# Side-chain swaps in a minibinder against a haloacid dehalogenase

The target is a haloacid dehalogenase from Cyanophyceae.

Target sequence: MEIKGTVAFDIIGTCFSLEKPRQSLISLGAPAHSLELWFAQSLRDAFALSYAGGYQPLIEVLAAELPRTMKLLGITAERTQLEKAIASVSELELQPGALPAFQSLIDAGWRIVALTNGSEHSTRQLLERAEAIDYFSSIFSCDATFQN

Starting binder sequence: SLDLSPEELEEALGIKIIENAESEEEADRKLLAIAEAASSGEPPVSVTPFRKTKEQAREALRIVKEKLFN

Modelled complex:
Amino acid sequence: MEIKGTVAFDIIGTCFSLEKPRQSLISLGAPAHSLELWFAQSLRDAFALSYAGGYQPLIEVLAAELPRTMKLLGITAERTQLEKAIASVSELELQPGALPAFQSLIDAGWRIVALTNGSEHSTRQLLERAEAIDYFSSIFSCDATFQN
Amino acid sequence: SLDLSPEELEEALGIKIIENAESEEEADRKLLAIAEAASSGEPPVSVTPFRKTKEQAREALRIVKEKLFN
Repeated sequence: MEIKGTVAFDIIGTCFSLEKPRQSLISLGAPAHSLELWFAQSLRDAFALSYAGGYQPLIEVLAAELPRTMKLLGITAERTQLEKAIASVSELELQPGALPAFQSLIDAGWRIVALTNGSEHSTRQLLERAEAIDYFSSIFSCDATFQN
Repeated sequence: SLDLSPEELEEALGIKIIENAESEEEADRKLLAIAEAASSGEPPVSVTPFRKTKEQAREALRIVKEKLFN
């Protein structure tokens, strides 16, 4: 079987479901779309930090933004509820079709790698926990692993 | 549904496809360059155009769409 090329997967939200974090926000009384607002605001802040020459891991930016996002939505949330929502981002479940997709690509002659905005370490942990790490030849992280 | 270009479909599916015309080392260098640009505070990572054949790219896109996204 000839090698046809490489498929680079985005990981968070693509291969791994964000439904656990979404359900955590819904249980706080937030609308289902609050997940996208939280992530968009966090991405904006991470981007602004990078322009200013700073860095924080994405999970830390998400943790700092969640109270603000809830306040903007008029939602009063207990600290333990917020902590549970933040923790759920490190406990994502693999999409049901992910392993079949990886296997089908490999069977068709494709190499699979990760190209992710998460850290290499956190991405490796997600893949190992899901028993999917062996499908991936490499992890390429856009996270600032060489600064600070 | 609408007929998306390969690039539009890659974006929608959250993947990047690098064709056989490039070695694995060349593909890795390009992916590493994308990651390093993002690390240095560049705008959000954009897909650098990768050389690909339409046929093989459509095969990979079809597999991902059918298996991962129903």

All structures and effects on binding are computed rather than measured, and rest on a prediction model's assessment of the interface.

Variant 1. The swap p.Leu32Lys, in the binder's second helix, leaves predicted affinity about the same. Leucine and lysine both rest against target Phe140, so the hydrocarbon stem of lysine can probably stand in for leucine. The starting design remains the running best.

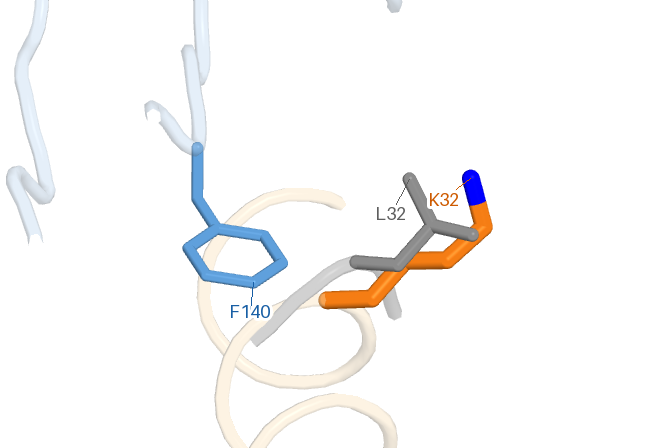
The swap p.Leu32Lys beside target Phe140, with the old side chain gray, the new one orange and target residues blue. In every panel, a dashed line is a polar contact in that particular model; the description keeps to bonds found in a majority of the models.

Variant 2. With p.Glu24Trp, also in the second helix, the prediction is essentially unchanged. Glutamate lies against target Arg111 and forms a salt bridge with it. Tryptophan gives up the bridge but touches both Arg111 and target Ile3, so added packing may offset the lost charge pair. The swap is not kept.

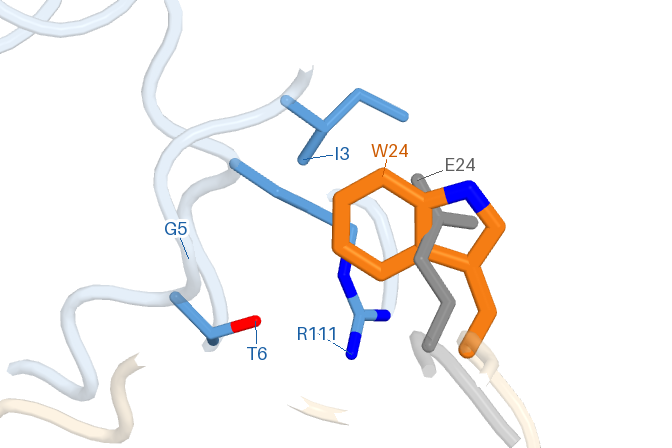
The swap p.Glu24Trp with target Ile3, Gly5, Thr6 and Arg111.

Variant 3. The loop swap p.Pro44Gly comes out behind in the prediction and is dropped. The proline has no stable contact with the target, and the variant cannot be placed reliably, so contacts do not explain the loss. Glycine may loosen a loop that proline holds in shape.

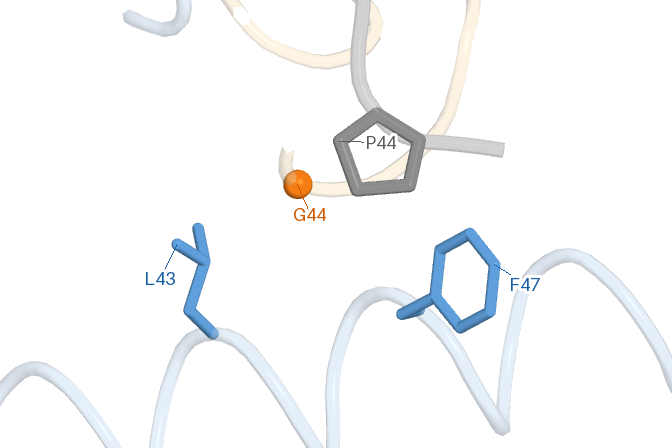
The p.Pro44Gly variant laid onto the earlier design's pose, with target Leu43 and Phe47.

Variant 4. In the binder's second strand, p.Pro49Ile gives a large predicted gain and becomes the running best. Proline makes no lasting target contact, whereas isoleucine sits against target Val7 and Trp110, and the pose shifts. Binder Ser46 and Thr48 gain backbone hydrogen bonds to target Asp10 and Ala8, respectively, and binder Val47 meets target Phe9. Meanwhile, binder Gly14 loses its bond to Asp10, and binder Ile15 leaves Val7 and Phe9. The second strand thus takes over contacts from the first. Proline lacks a backbone NH and disrupts sheets, so a hydrophobic, strand-favoring replacement plausibly enables this pairing.

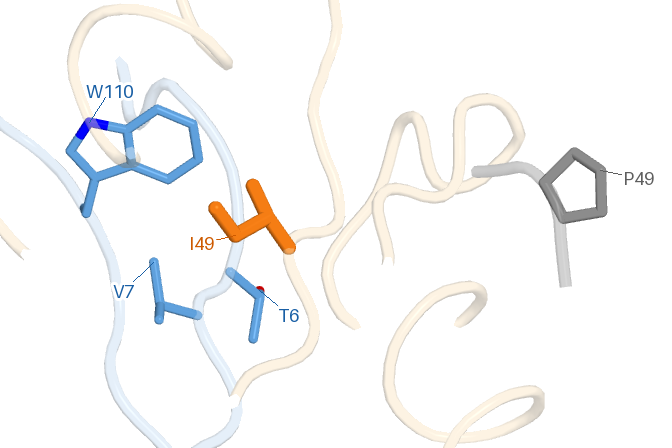
The swap p.Pro49Ile, with the old binder laid onto the new pose beside target Thr6, Val7 and Trp110.

Variant 5. Applied to the new running best, p.Leu32Lys comes out level in the prediction. Leucine only grazes target Phe140 in this pose, and lysine makes fuller contact, but the difference brings no clear benefit. Leucine stays.

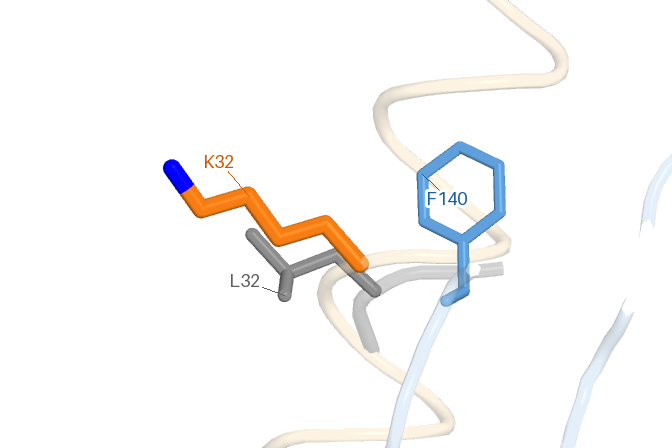
The swap p.Leu32Lys next to target Phe140.

Variant 6. Predicted affinity is lower with p.Ala60Ile, in the binder's third helix. Alanine touches target Trp110, while isoleucine also reaches target Val7 and Leu105, and binder Ile49 loses its contact with Val7. The larger side chain may crowd a space that the helix shares with the strand. Alanine is retained.

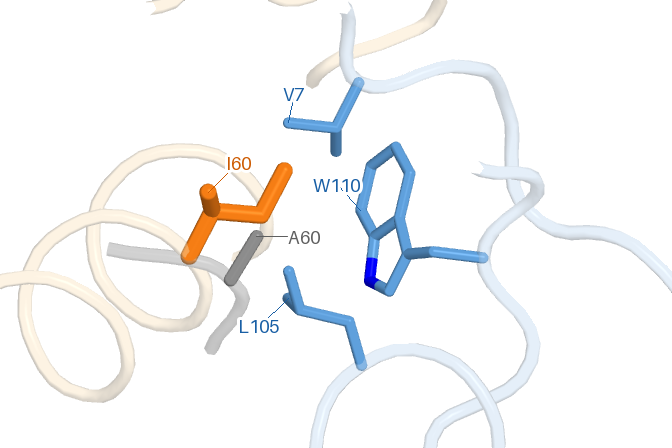
The swap p.Ala60Ile among target Val7, Leu105 and Trp110.

Variant 7. Near the end of the third helix, p.Leu68Ala produces a large predicted loss and is discarded. Leucine nestles against target Phe9, Gln95 and Ala98, whereas alanine only brushes target Gly97 and Ala101. A methyl group appears too short to fill this site between the target's strand and helix.

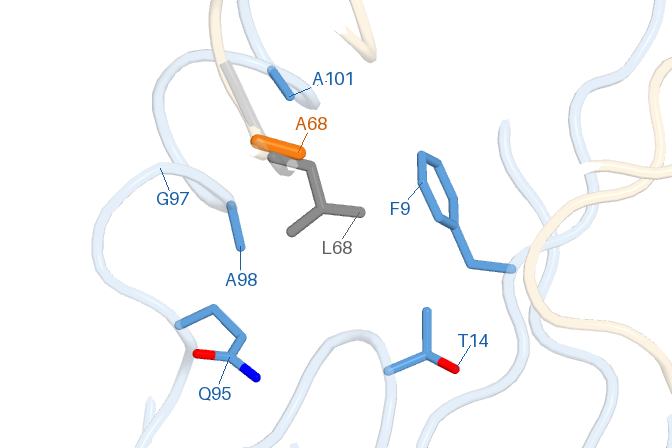
The swap p.Leu68Ala with target Phe9, Thr14, Gln95, Gly97, Ala98 and Ala101.

Variant 8. The swap p.Ala57Val, earlier in the same helix, comes out far behind in the prediction. Both side chains make only marginal contact with target Trp110, and binder Ser39 gains a contact with target Phe146, so the contacts offer no clear explanation. Valine's branching and weaker helix preference may disturb the binder's own fold. The running best is unchanged.

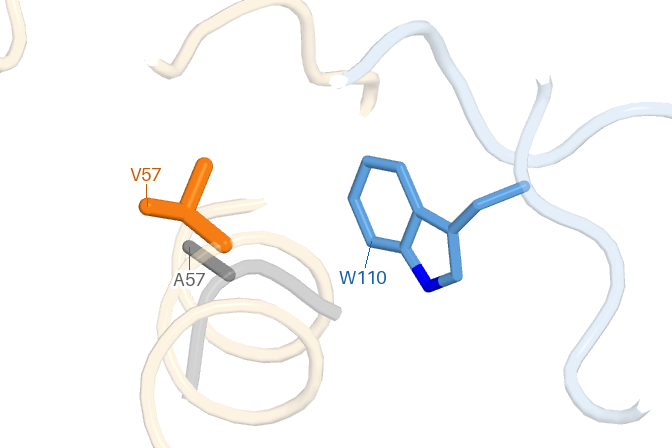
The swap p.Ala57Val near target Trp110.

Variant 9. With p.Val64Met, also in the third helix, predicted affinity holds about steady. Methionine keeps valine's contact with target Phe9 and extends to target Val7, which binder Ile49 no longer touches. Hydrophobic packing seems to be redistributed rather than increased, and valine stays.

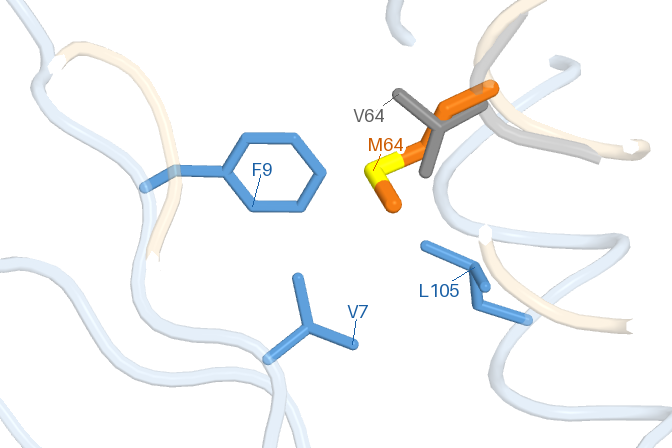
The swap p.Val64Met with target Val7, Phe9 and Leu105.

Variant 10. Predicted affinity is higher with p.Arg51Ala, in the second strand. Alanine lies against target Trp110 just as arginine does, and binder Leu31 gains a contact with target Leu115. The long, charged side chain appears unnecessary for reaching the tryptophan, and removing it may let the binder settle more closely. This swap joins p.Pro49Ile in the running best.

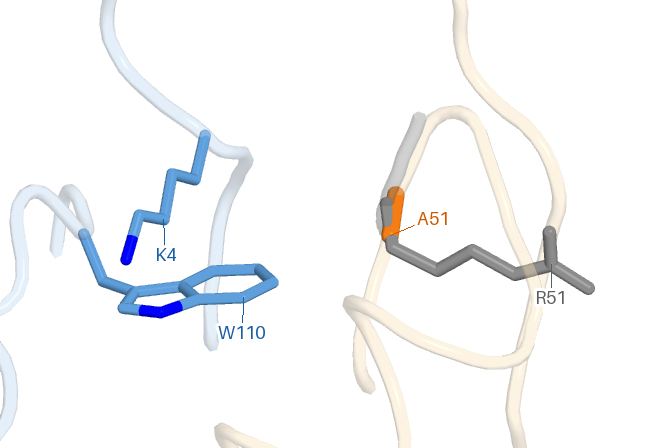
The swap p.Arg51Ala beside target Lys4 and Trp110.

Variant 11. In the second helix, p.Asp28Tyr brings a predicted loss. Tyrosine preserves aspartate's contact with target Phe140 but cannot form its salt bridge to target Arg111. Contacts change along the helix: binder Glu24, Ile34 and Ala38 leave target Arg111, Leu115 and Cys142, respectively, while binder Leu31, Leu32 and Glu36 pick up target Ala8, Cys142 and Phe47. The salt bridge probably helps position the helix, although tyrosine's bulk could also contribute. Aspartate is retained.

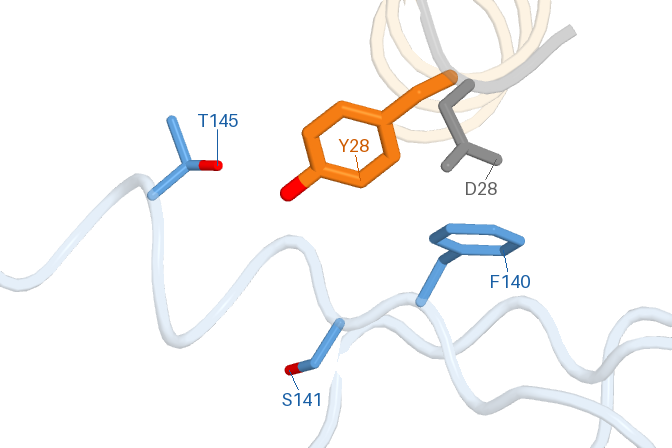
The swap p.Asp28Tyr, with the old binder laid onto the new pose beside target Phe140, Ser141 and Thr145.

Variant 12. The second-strand swap p.Phe50Gln makes predicted affinity much lower and is dropped. Glutamine keeps the backbone hydrogen bond to target Thr6 but loses phenylalanine's packing against that residue. Although new contacts form elsewhere, binder Leu31, Ile34 and Ala38 separate from target Phe140, Leu115 and Cys142, respectively. A polar side chain here may unsettle the hydrophobic packing that supports the second helix.

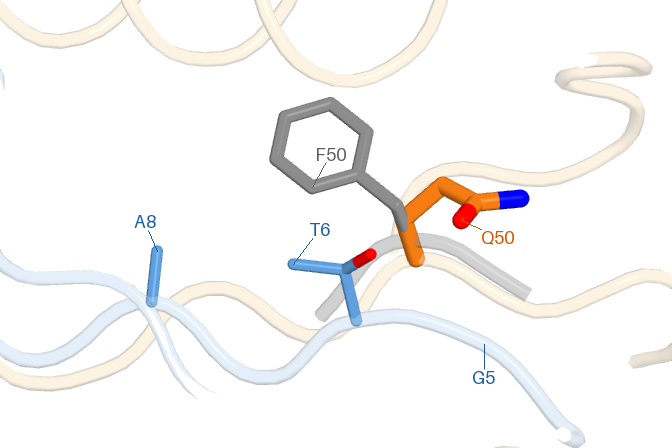
The swap p.Phe50Gln with target Gly5, Thr6 and Ala8.

Variant 13. Back in the third helix, p.Leu68Asp comes out behind in the prediction. Aspartate gives up leucine's contacts with target Phe9, Gln95 and Ala98 and scarcely reaches target Gly97. A short, charged group seems poorly suited to this largely nonpolar site. Binder Phe69 gains contacts with target Phe9, Cys15 and Ala98, which may cushion the loss. Leucine stays.

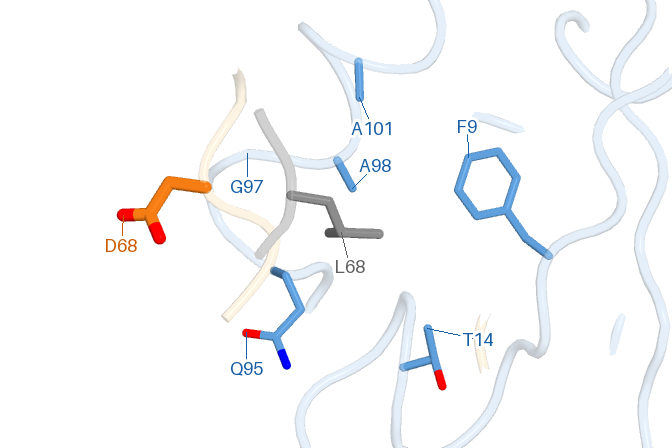
The swap p.Leu68Asp with target Phe9, Thr14, Gln95, Gly97, Ala98 and Ala101.

Variant 14. On the running best carrying Ile49 and Ala51, p.Leu32Lys yields a predicted gain and is carried forward. Lysine lies against target Phe140, which leucine only skims. The same contact change makes no clear difference in variant 5, so it cannot explain the gain alone. The benefit may depend on binder Ala51, or may partly reflect variation between predictions.

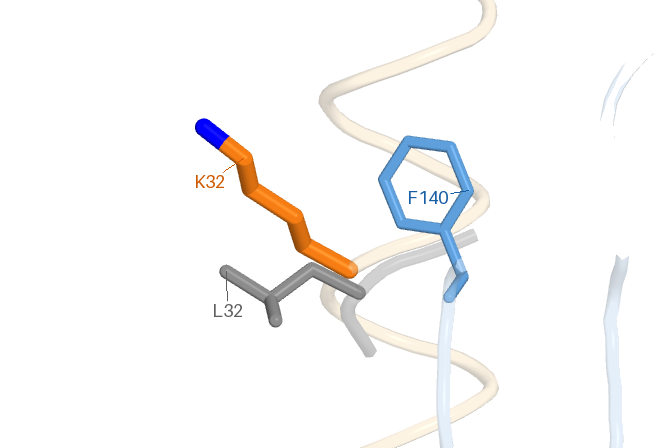
The swap p.Leu32Lys alongside target Phe140.

Variant 15. A predicted loss follows p.Ile34Arg, in the second helix. Arginine maintains isoleucine's contact with target Leu115, but binder Ala35 and Ala38 leave target Cys142, and binder Ala27 leaves target Thr6. New contacts, including a salt bridge from binder Lys52 to target Glu2, do not make up the difference. A long, charged side chain on this hydrophobic patch may displace the helix. The swap is not kept.

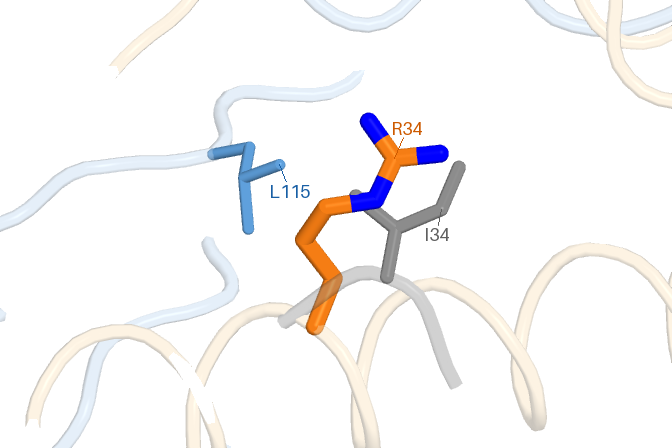
The swap p.Ile34Arg beside target Leu115.

Variant 16. In the second strand, p.Phe50Ile leaves the prediction about level, and phenylalanine stays. The backbone hydrogen bond to target Thr6 persists while packing against it disappears, and other contacts are both gained and lost. Glutamine loses the same packing and fares far worse in variant 12, which suggests that hydrophobic, strand-favoring character matters more here than the ring's contact with Thr6.

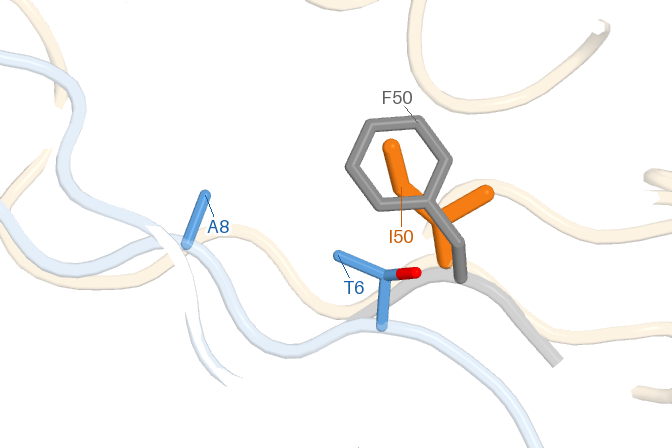
The swap p.Phe50Ile with target Thr6 and Ala8.

The best design overall is variant 14, which combines p.Pro49Ile, p.Arg51Ala and p.Leu32Lys. It comes out far ahead of the starting design in the prediction, and its interface is modelled with confidence.

Final binder sequence: SLDLSPEELEEALGIKIIENAESEEEADRKLKAIAEAASSGEPPVSVTIFAKTKEQAREALRIVKEKLFN

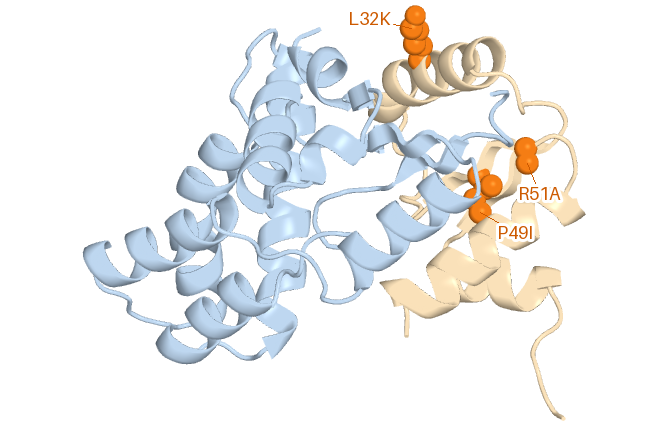
The final complex, with the target pale blue, the binder pale orange and side chains that differ from the start as orange spheres.

For this target, the predictions favor a binder strand that pairs with the backbone of target Thr6, Ala8 and Asp10, here through binder Phe50, Thr48 and the adjoining loop residue Ser46. Along that strand, Val47 and Ile49 cover target Phe9, Val7 and Trp110. Binder position 50 does well with a hydrophobic residue, either phenylalanine or isoleucine, and position 51 does better with alanine than arginine.

Two binder helices complete the modelled interface. In the second helix, the predictions favor Asp28 opposite target Arg111 and nonpolar Ile34 on target Leu115. Binder Leu31 and Lys32 cover target Phe140, although lysine's advantage appears in only one background. In the third helix, they favor small alanines at positions 57 and 60 near target Trp110, valine or methionine at 64, and leucine at 68 reaching target Phe9. They disfavor proline at 49, glycine at 44, glutamine at 50, tyrosine at 28, arginine at 34, larger branched residues at 57 or 60, and a short or acidic side chain at 68.